# Editing a minibinder against the nickel-type superoxide dismutase maturation protease

A tryptophan on a strand, in a surface that mixes leucines with many arginines, is the landmark of this site on the target, the nickel-type superoxide dismutase maturation protease. Facing it is an acidic, helical minibinder of 80 residues. Every structure here is computed, and every binding outcome is inferred from those models without measurement.

Target sequence: MAGGKAVSRWRLPWGMADVSGGSMLPNLADGERVLVRYRARVRPGDVVLAVRPDRPDVLMFKRAVRRDPEGWWVLGDQPYRSTDSREFGPVPDGLVLARALLVRRRKRWSRIGTDNPFEG

Starting binder: DEDEFDELEDDLSDEELKEVAKIYFKRSLEKFLEDDEDFDEDEKKYSKKEIKEQLEDMKEFADDFGIDDELYNKAYKKLQ

Structure prediction before any mutation:
């Protein structure tokens, strides 16, 4: 689980996180593993690993849609399965931990898809 | 510079991105091995155990992308 294990950011600027739930369907599915880059620059359209601001013990993958003054407005790719900025507002920069780069699906690595009406 | 990597990333094909990620990971391990830093300076945020777990999580990536076992094992050994 990517959650509560204080993700190590110090010497190894990369890591792996597991996808939990369906909020990023069809682009990330439950049980898939994602290569992330910690402290990477985030741009609209990027998928991020972030701390849920209303539940600090919960990590999430969401798509960063736009930069607001208070932080990133993030949405799940599957709007009917996602609790996101529509519920908790923008995610402050300090809570956006990493940018997702590649997903491992069926032992194959690929770029994360953008099948989503929201673009950065 | 990480900003340069981020801008390059957008222009890459999927296969090119995988190769760059492999190179970046390899360089990160090499830098980690070159760093003779005392863990006491870094304990404010990280422990040896946490870094070891991070490295273990990356084993699957390292194997899939053909990262030299010797390089990975040296990094792992430094954390014992």
């Amino acid at each position: 689980m990517a959650g509560g294990k204080a993700v190590s950011r110090w010497r190894l600027p990369w890591g792996m996180a597991d996808v939990s739930g369906g909020s990023m369907l069809p682009n990330l599915a439950d049980g898939e593993r994602v290569l992330v880059r910690y402290r990477a620059r985030v741009r609209p359209g990027d998928v991020v690993l972030a701390v849920r601001p209303d539940r600090p013990d919960v990590l999430m993958f969401k798509r960063a849609v736009r930069r607001d003054p208070e932080g990133w407005w993030v949405l799940g790719d599957q709007p009917y399965r996602s609790t996101d900025s529509r519920e908790f507002g923008p995610v402050p920069d300090g809570l956006v931990l990493a940018r997702a780069l590649l997903v491992r699906r069926r032992k194959r690595w690929s770029r994360i898809g953008t099948d989503n009406p929201f673009e950065g | 510079d990480e900003d340069e990597f981020d801008e390059l990333e957008d222009d890459l094909s999927d296969e090119e991105l995988k190769e760059v990620a492999k190179i970046y990971f390899k360089r990160s391990l090499e830098k980690f091995l070159e760093d003779d830093e005392d863990f006491d300076e870094d304990e404010k945020k990280y422990s040896k155990k946490e870094i070891k777990e991070q490295l273990e999580d990356m084993k699957e990536f390292a194997d899939d992308f053909g990262i030299d076992d010797e390089l990975y094992n040296k990094a792992y050994k430094k954390l014992q």

Each mutant is made from, and compared with, the best design so far, called the baseline. Edited residues always belong to the binder.

Mutant 1. On the matter of methionine in place of Asp57 and glutamate in place of Met58, predicted binding suffers. In the baseline's third helix, Asp57 touches the target's Met16 and Arg33, while Met58 rests against its Trp14, Gly15, Met16 and Leu35. The mutant cannot be placed reliably on the target. A charge in that oily patch is a plausible cause, though either edit could be responsible.

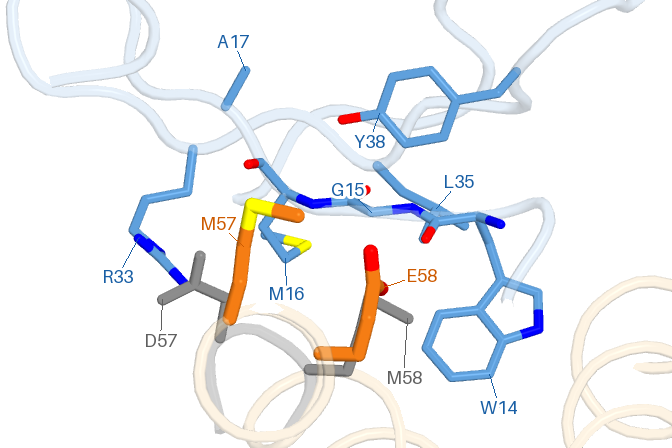
Glutamate in place of Met58 and methionine in place of Asp57, overlaid on the earlier pose, with old side chains gray, new ones orange and target residues, including Trp14, Met16, Arg33 and Leu35, blue. Only one of the repeated predictions is pictured each time, with dashes for its possible hydrogen bonds; only those that persist from model to model count as bonds in the text.

Mutant 2. With asparagine in place of Met58, the computed verdict is worse binding. Again no dependable pose emerges. This edit stands alone, so it suggests that a short, polar amide cannot replace methionine's flexible, nonpolar chain against the target's Trp14 and Leu35. The starting design remains the baseline.

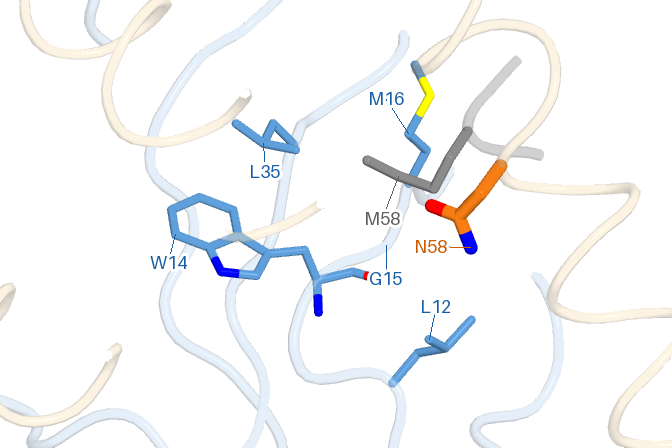
Asparagine in place of Met58, with the target's Trp14, Gly15, Met16 and Leu35.

Mutant 3. Introduced together, tyrosine in place of Ser28 and tryptophan in place of Tyr46 are a setback for predicted binding. Ser28, in the second helix, meets the target's Pro13, and Tyr46, in the third, meets its Arg9. Both replacements are larger and may crowd the interface, but the mutant's placement is too uncertain to tell.

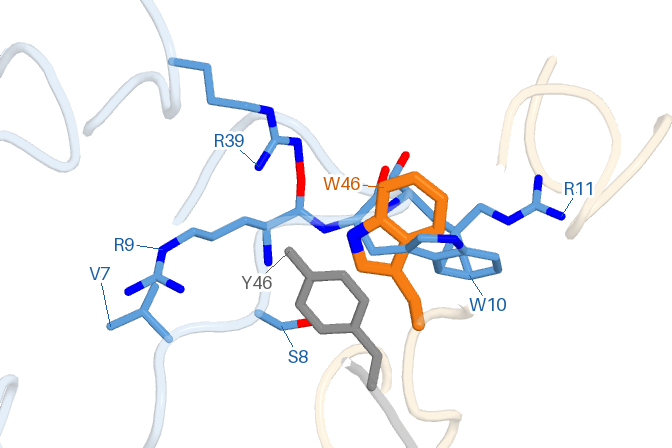
Tryptophan in place of Tyr46, overlaid on the earlier pose, with the target's Arg9, Trp10 and Arg11.

Mutant 4. What tryptophan in place of Asp3 produces is essentially unaltered binding in the model. This first-helix position gives up its salt bridge to the target's Arg41 but still lies against that residue. The charge pair seems dispensable, or the ring compensates for it. The edit is not kept.

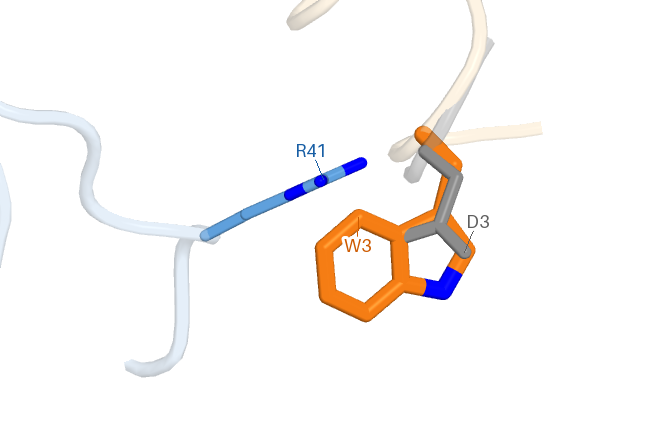
Tryptophan in place of Asp3, with the target's Arg41.

Mutant 5. Leucine in place of Asp6 and tyrosine in place of Glu9 read as a large gain in predicted affinity. Both first-helix acids pair with the target's Arg99 in the baseline, and Asp6 also with its Arg37. Leu6 instead nestles against the target's Arg37, Ala40 and Leu101. Tyr9 also covers Leu101, hydrogen-bonds to its backbone and makes a backbone hydrogen bond with the target's Arg111. Burying nonpolar surface probably outweighs the lost salt bridges, though neither edit can be credited alone. Both enter the baseline.

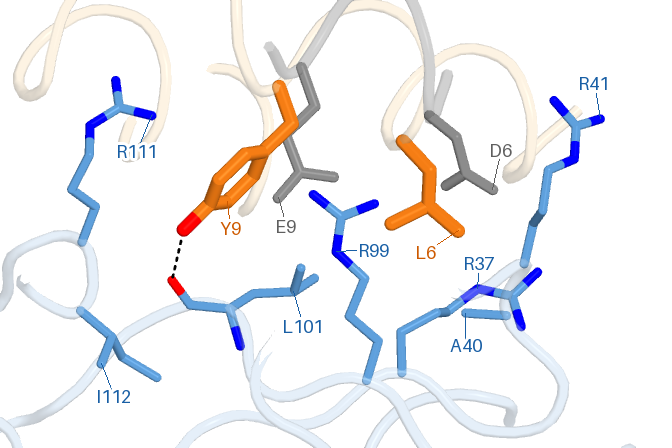
Leucine in place of Asp6 and tyrosine in place of Glu9, with the target's Arg37, Arg99, Leu101 and Arg111.

Mutant 6. For glutamate in place of Asp35 and tyrosine in place of Met58, predicted binding is lower. Loop position 35 keeps its salt bridge to the target's Arg11, whereas Tyr58 loses methionine's hold on the target's Trp14, Gly15, Met16 and Leu35. The rigid ring is the likelier culprit, consistent with a patch that suits methionine's shape as well as its chemistry.

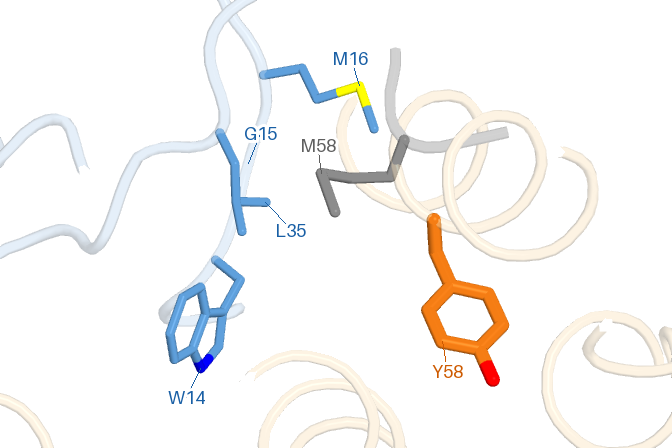
Tyrosine in place of Met58, with the target's Trp14, Gly15, Met16 and Leu35.

Mutant 7. With isoleucine in place of Phe5 and leucine in place of Ala75, predicted binding improves. In this baseline, first-helix Phe5 touches the target's Trp14 and Leu101. Ile5 has no lasting target contact, nor does fourth-helix position 75 before or after. Nearby, hydrogen bonds involving backbone appear from the binder's Leu6, Glu7 and Tyr9 to the target's Arg99, Arg43 and Ile112, respectively. The benefit may be indirect, through a resettled first helix. Both edits carry forward.

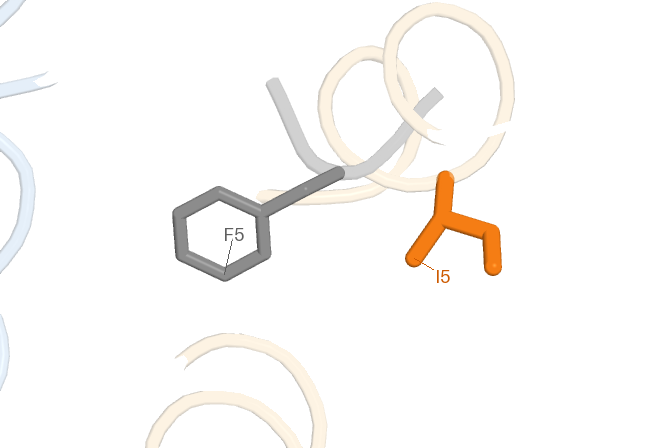
Isoleucine in place of Phe5, with the old binder overlaid on the new pose and no target residue near enough to draw.

Mutant 8. The computed verdict on aspartate in place of Glu50 is steady binding. Either acid only grazes the target's Arg9 from the third helix, so shortening the side chain probably has little to disturb. The baseline stays.

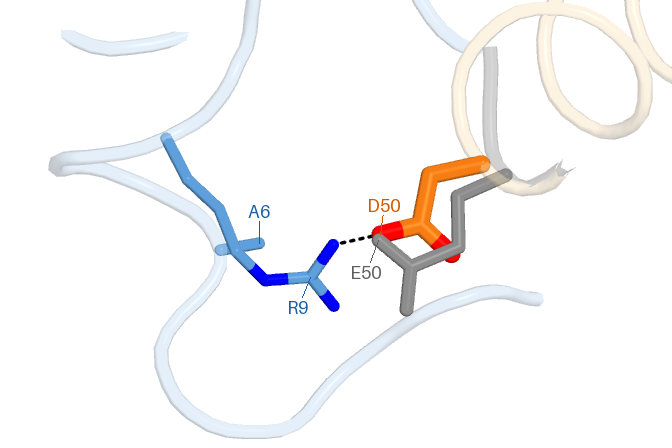
Aspartate in place of Glu50, with the target's Ala6 and Arg9.

Mutant 9. Introduced into this binder, glutamate in place of Asp38 and isoleucine in place of Gln54 are a large setback for predicted binding. Loop position 38 has no persistent target contact in either form. Gln54, in the third helix, hydrogen-bonds to the backbone of the target's Leu12 and Trp14, which isoleucine's side chain cannot do. Ile54 merely brushes the target's Arg9, and the binder's Met58 slips off Trp14. Losing the amide is the likely cause, although it is not tested alone.

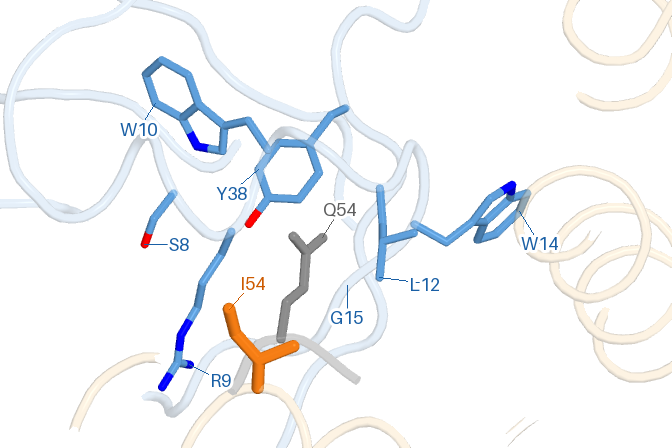
Isoleucine in place of Gln54, with the target's Arg9, Leu12 and Trp14.

Mutant 10. What threonine in place of Ser28 and phenylalanine in place of Asp64 produce is much weaker modelled binding. Thr28 still touches the target's Pro13 and adds packing and a hydrogen bond with its Trp14. In the third helix, Phe64 stays against the target's Trp109 but forfeits aspartate's hydrogen bond to it and the salt bridge to the target's Arg104. The binder's Lys18 also lets go of Trp109. These losses may outweigh anything threonine adds.

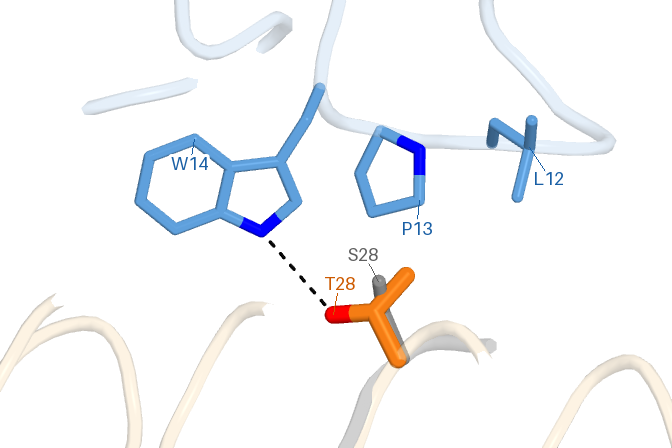
Threonine in place of Ser28, with the target's Leu12, Pro13 and Trp14.

Mutant 11. My read on valine in place of Phe65 is a gain in predicted affinity. The third-helix phenylalanine leans on the target's Trp109, while valine makes no stable target contact. Elsewhere, the binder's Tyr9 and Asp14 gain contacts with the target's Arg111, and its Glu50 reaches the target's Lys5, but other contacts with Arg111 and Trp109 disappear. This exchange does not clearly explain the gain. Val65 joins the baseline.

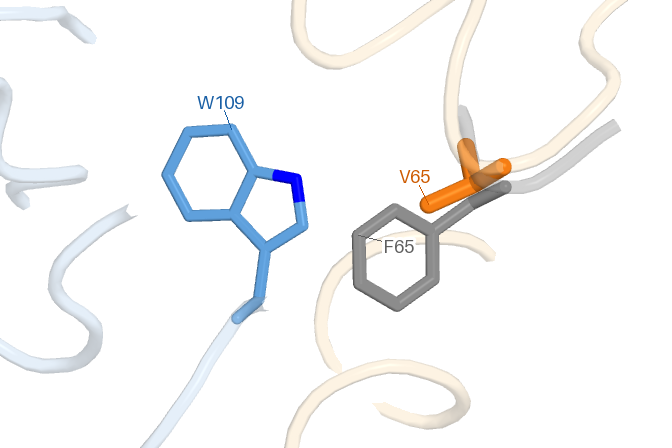
Valine in place of Phe65, with the target's Trp109.

Mutant 12. For asparagine in place of Asp38, predicted binding is steady. The loop aspartate hardly reaches the target's Arg11, and asparagine finds no regular partner, so this charge appears to matter little. The edit is left behind.

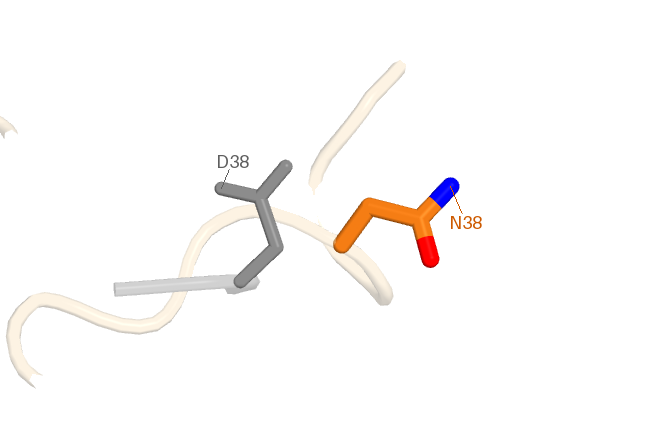
Asparagine in place of Asp38, with the old binder overlaid on the new pose and no target residue near enough to draw.

Mutant 13. On the matter of glutamate in place of Asp64, predicted binding suffers greatly. Glutamate keeps both the salt bridge to the target's Arg104 and the hydrogen bond to its Trp109, so local contacts do not explain the drop. Farther off, the binder's Tyr9, Glu50 and Ile51 lose contacts with the target's Ile112, Lys5 and Ser8, respectively. Accommodating the longer acid may shift the whole binder.

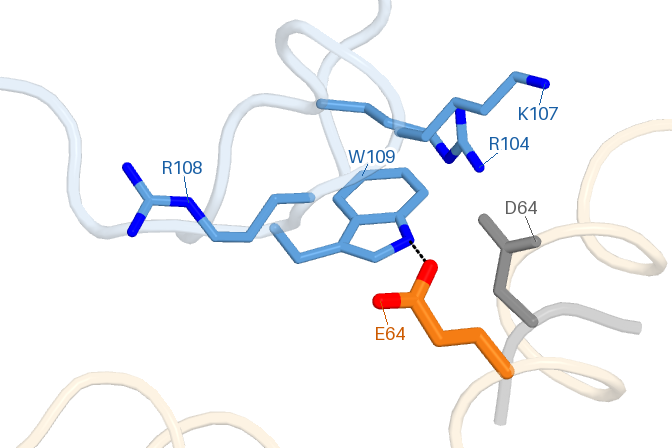
Glutamate in place of Asp64, with the target's Arg104 and Trp109.

Mutant 14. For phenylalanine in place of Leu29 and alanine in place of Asp35, the computed verdict is far worse binding. Second-helix position 29 touches the target's Leu12 either way, but alanine erases the salt bridge to the target's Arg11. The missing charge, the bulkier ring or both could be responsible.

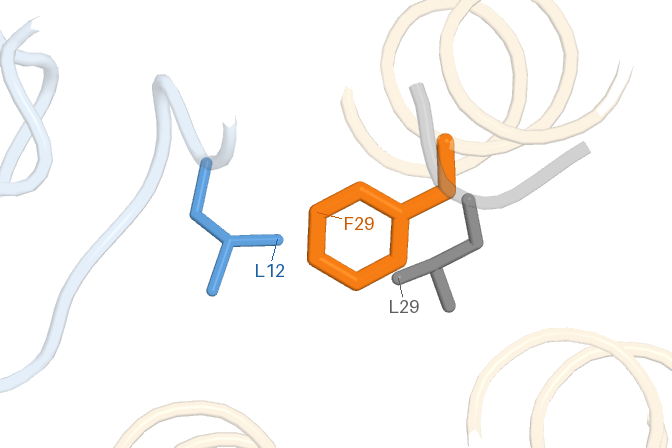
Phenylalanine in place of Leu29, with the target's Leu12.

Mutant 15. Introduced into the second helix, tyrosine in place of Asp14 is a setback for predicted binding. Tyrosine retains contact with the target's Ser110 but loses aspartate's salt bridge to the target's Arg111 and its hydrogen bond to that arginine's backbone. A small acid seems better matched to this spot than a neutral ring.

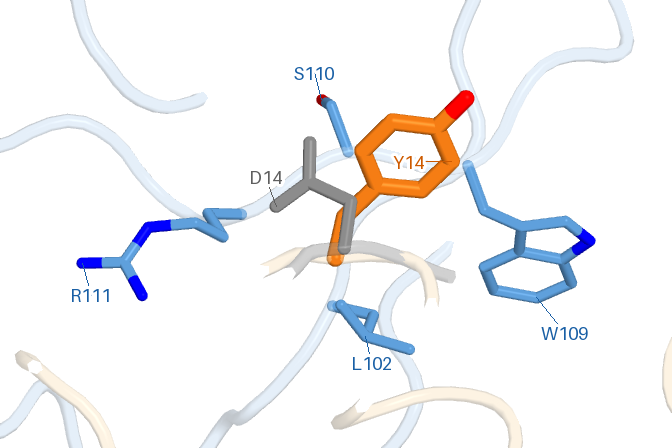
Tyrosine in place of Asp14, with the target's Ser110 and Arg111.

Mutant 16. What aspartate in place of Tyr9 and serine in place of Glu60 produce is much weaker predicted binding. In the baseline, Tyr9 lies against the target's Arg99, Leu101 and Arg111, while third-helix Glu60 pairs with its Arg33 and Arg104. The mutant has no trustworthy pose. Each edit plausibly removes an anchor, but their effects cannot be separated.

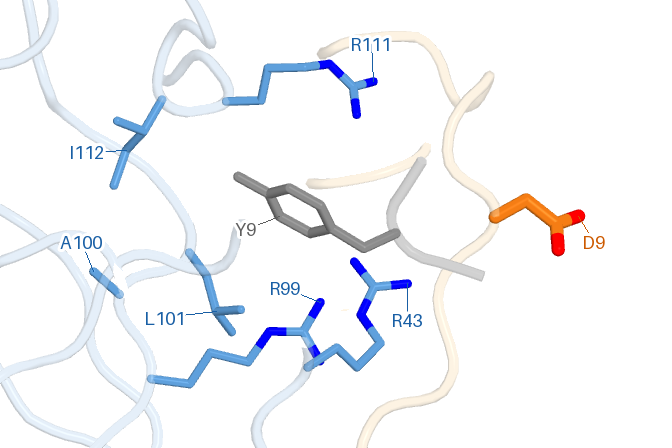
Aspartate in place of Tyr9, overlaid on the earlier pose, with the target's Arg99, Leu101 and Arg111.

Mutant 17. Arginine in place of the binder's Leu12 reads as a loss in predicted affinity. This loop position keeps its backbone hydrogen bond with the target's Arg111, while the binder's Asp35 and Ile51 lose the target's Arg11 and Ser8, respectively. Repulsion near Arg111 is a reasonable guess, though the contacts do not establish it. The baseline is unchanged.

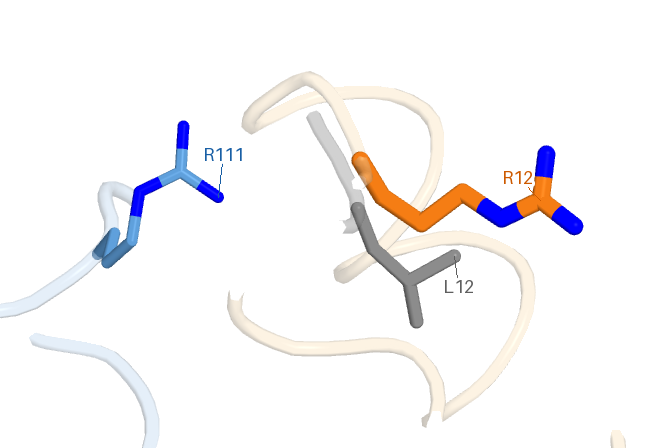
Arginine in place of the binder's Leu12, with the target's Arg111.

The best design overall is mutant 11, which has a confidently modelled interface and is predicted to bind far better than the start. It carries isoleucine in place of Phe5, leucine in place of Asp6, tyrosine in place of Glu9, valine in place of Phe65 and leucine in place of Ala75.

Final binder: DEDEILELYDDLSDEELKEVAKIYFKRSLEKFLEDDEDFDEDEKKYSKKEIKEQLEDMKEFADDVGIDDELYNKLYKKLQ

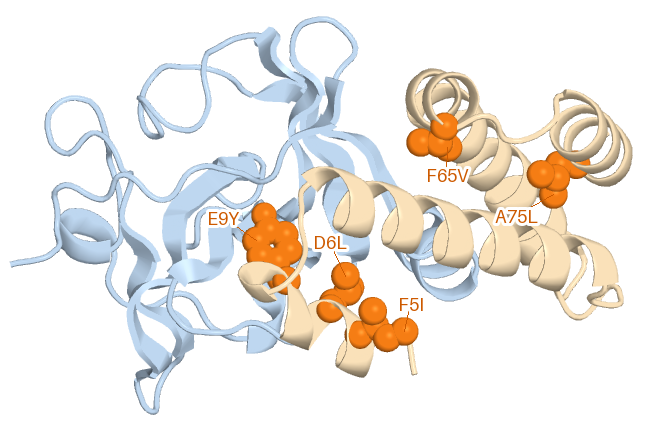
The final complex, with the target pale blue, the binder pale orange and side chains that differ from the start as orange spheres.

Despite this target's many arginines, the predictions favor a nonpolar and aromatic pair, the binder's Leu6 and Tyr9, over acids beside the target's Leu101. Around the target's Trp14, they favor flexible methionine at binder position 58 and probably glutamine at 54, whose amide bonds to the target's backbone. Acids are favored at particular sites: the binder's Asp14 at the target's Arg111, and its short Asp64 at the target's Arg104 and Trp109. Paired edits suggest the same, less firmly, for the binder's Asp35 and Glu60.

Binder positions 3, 38 and 50 tolerate the edits tried, and position 65 does better with valine than phenylalanine, so a lost contact need not be costly. The predictions argue against polar or bulky replacements for Met58, arginine at binder position 12, tyrosine at 14, and a longer acid at 64, even when its charge pairing survives.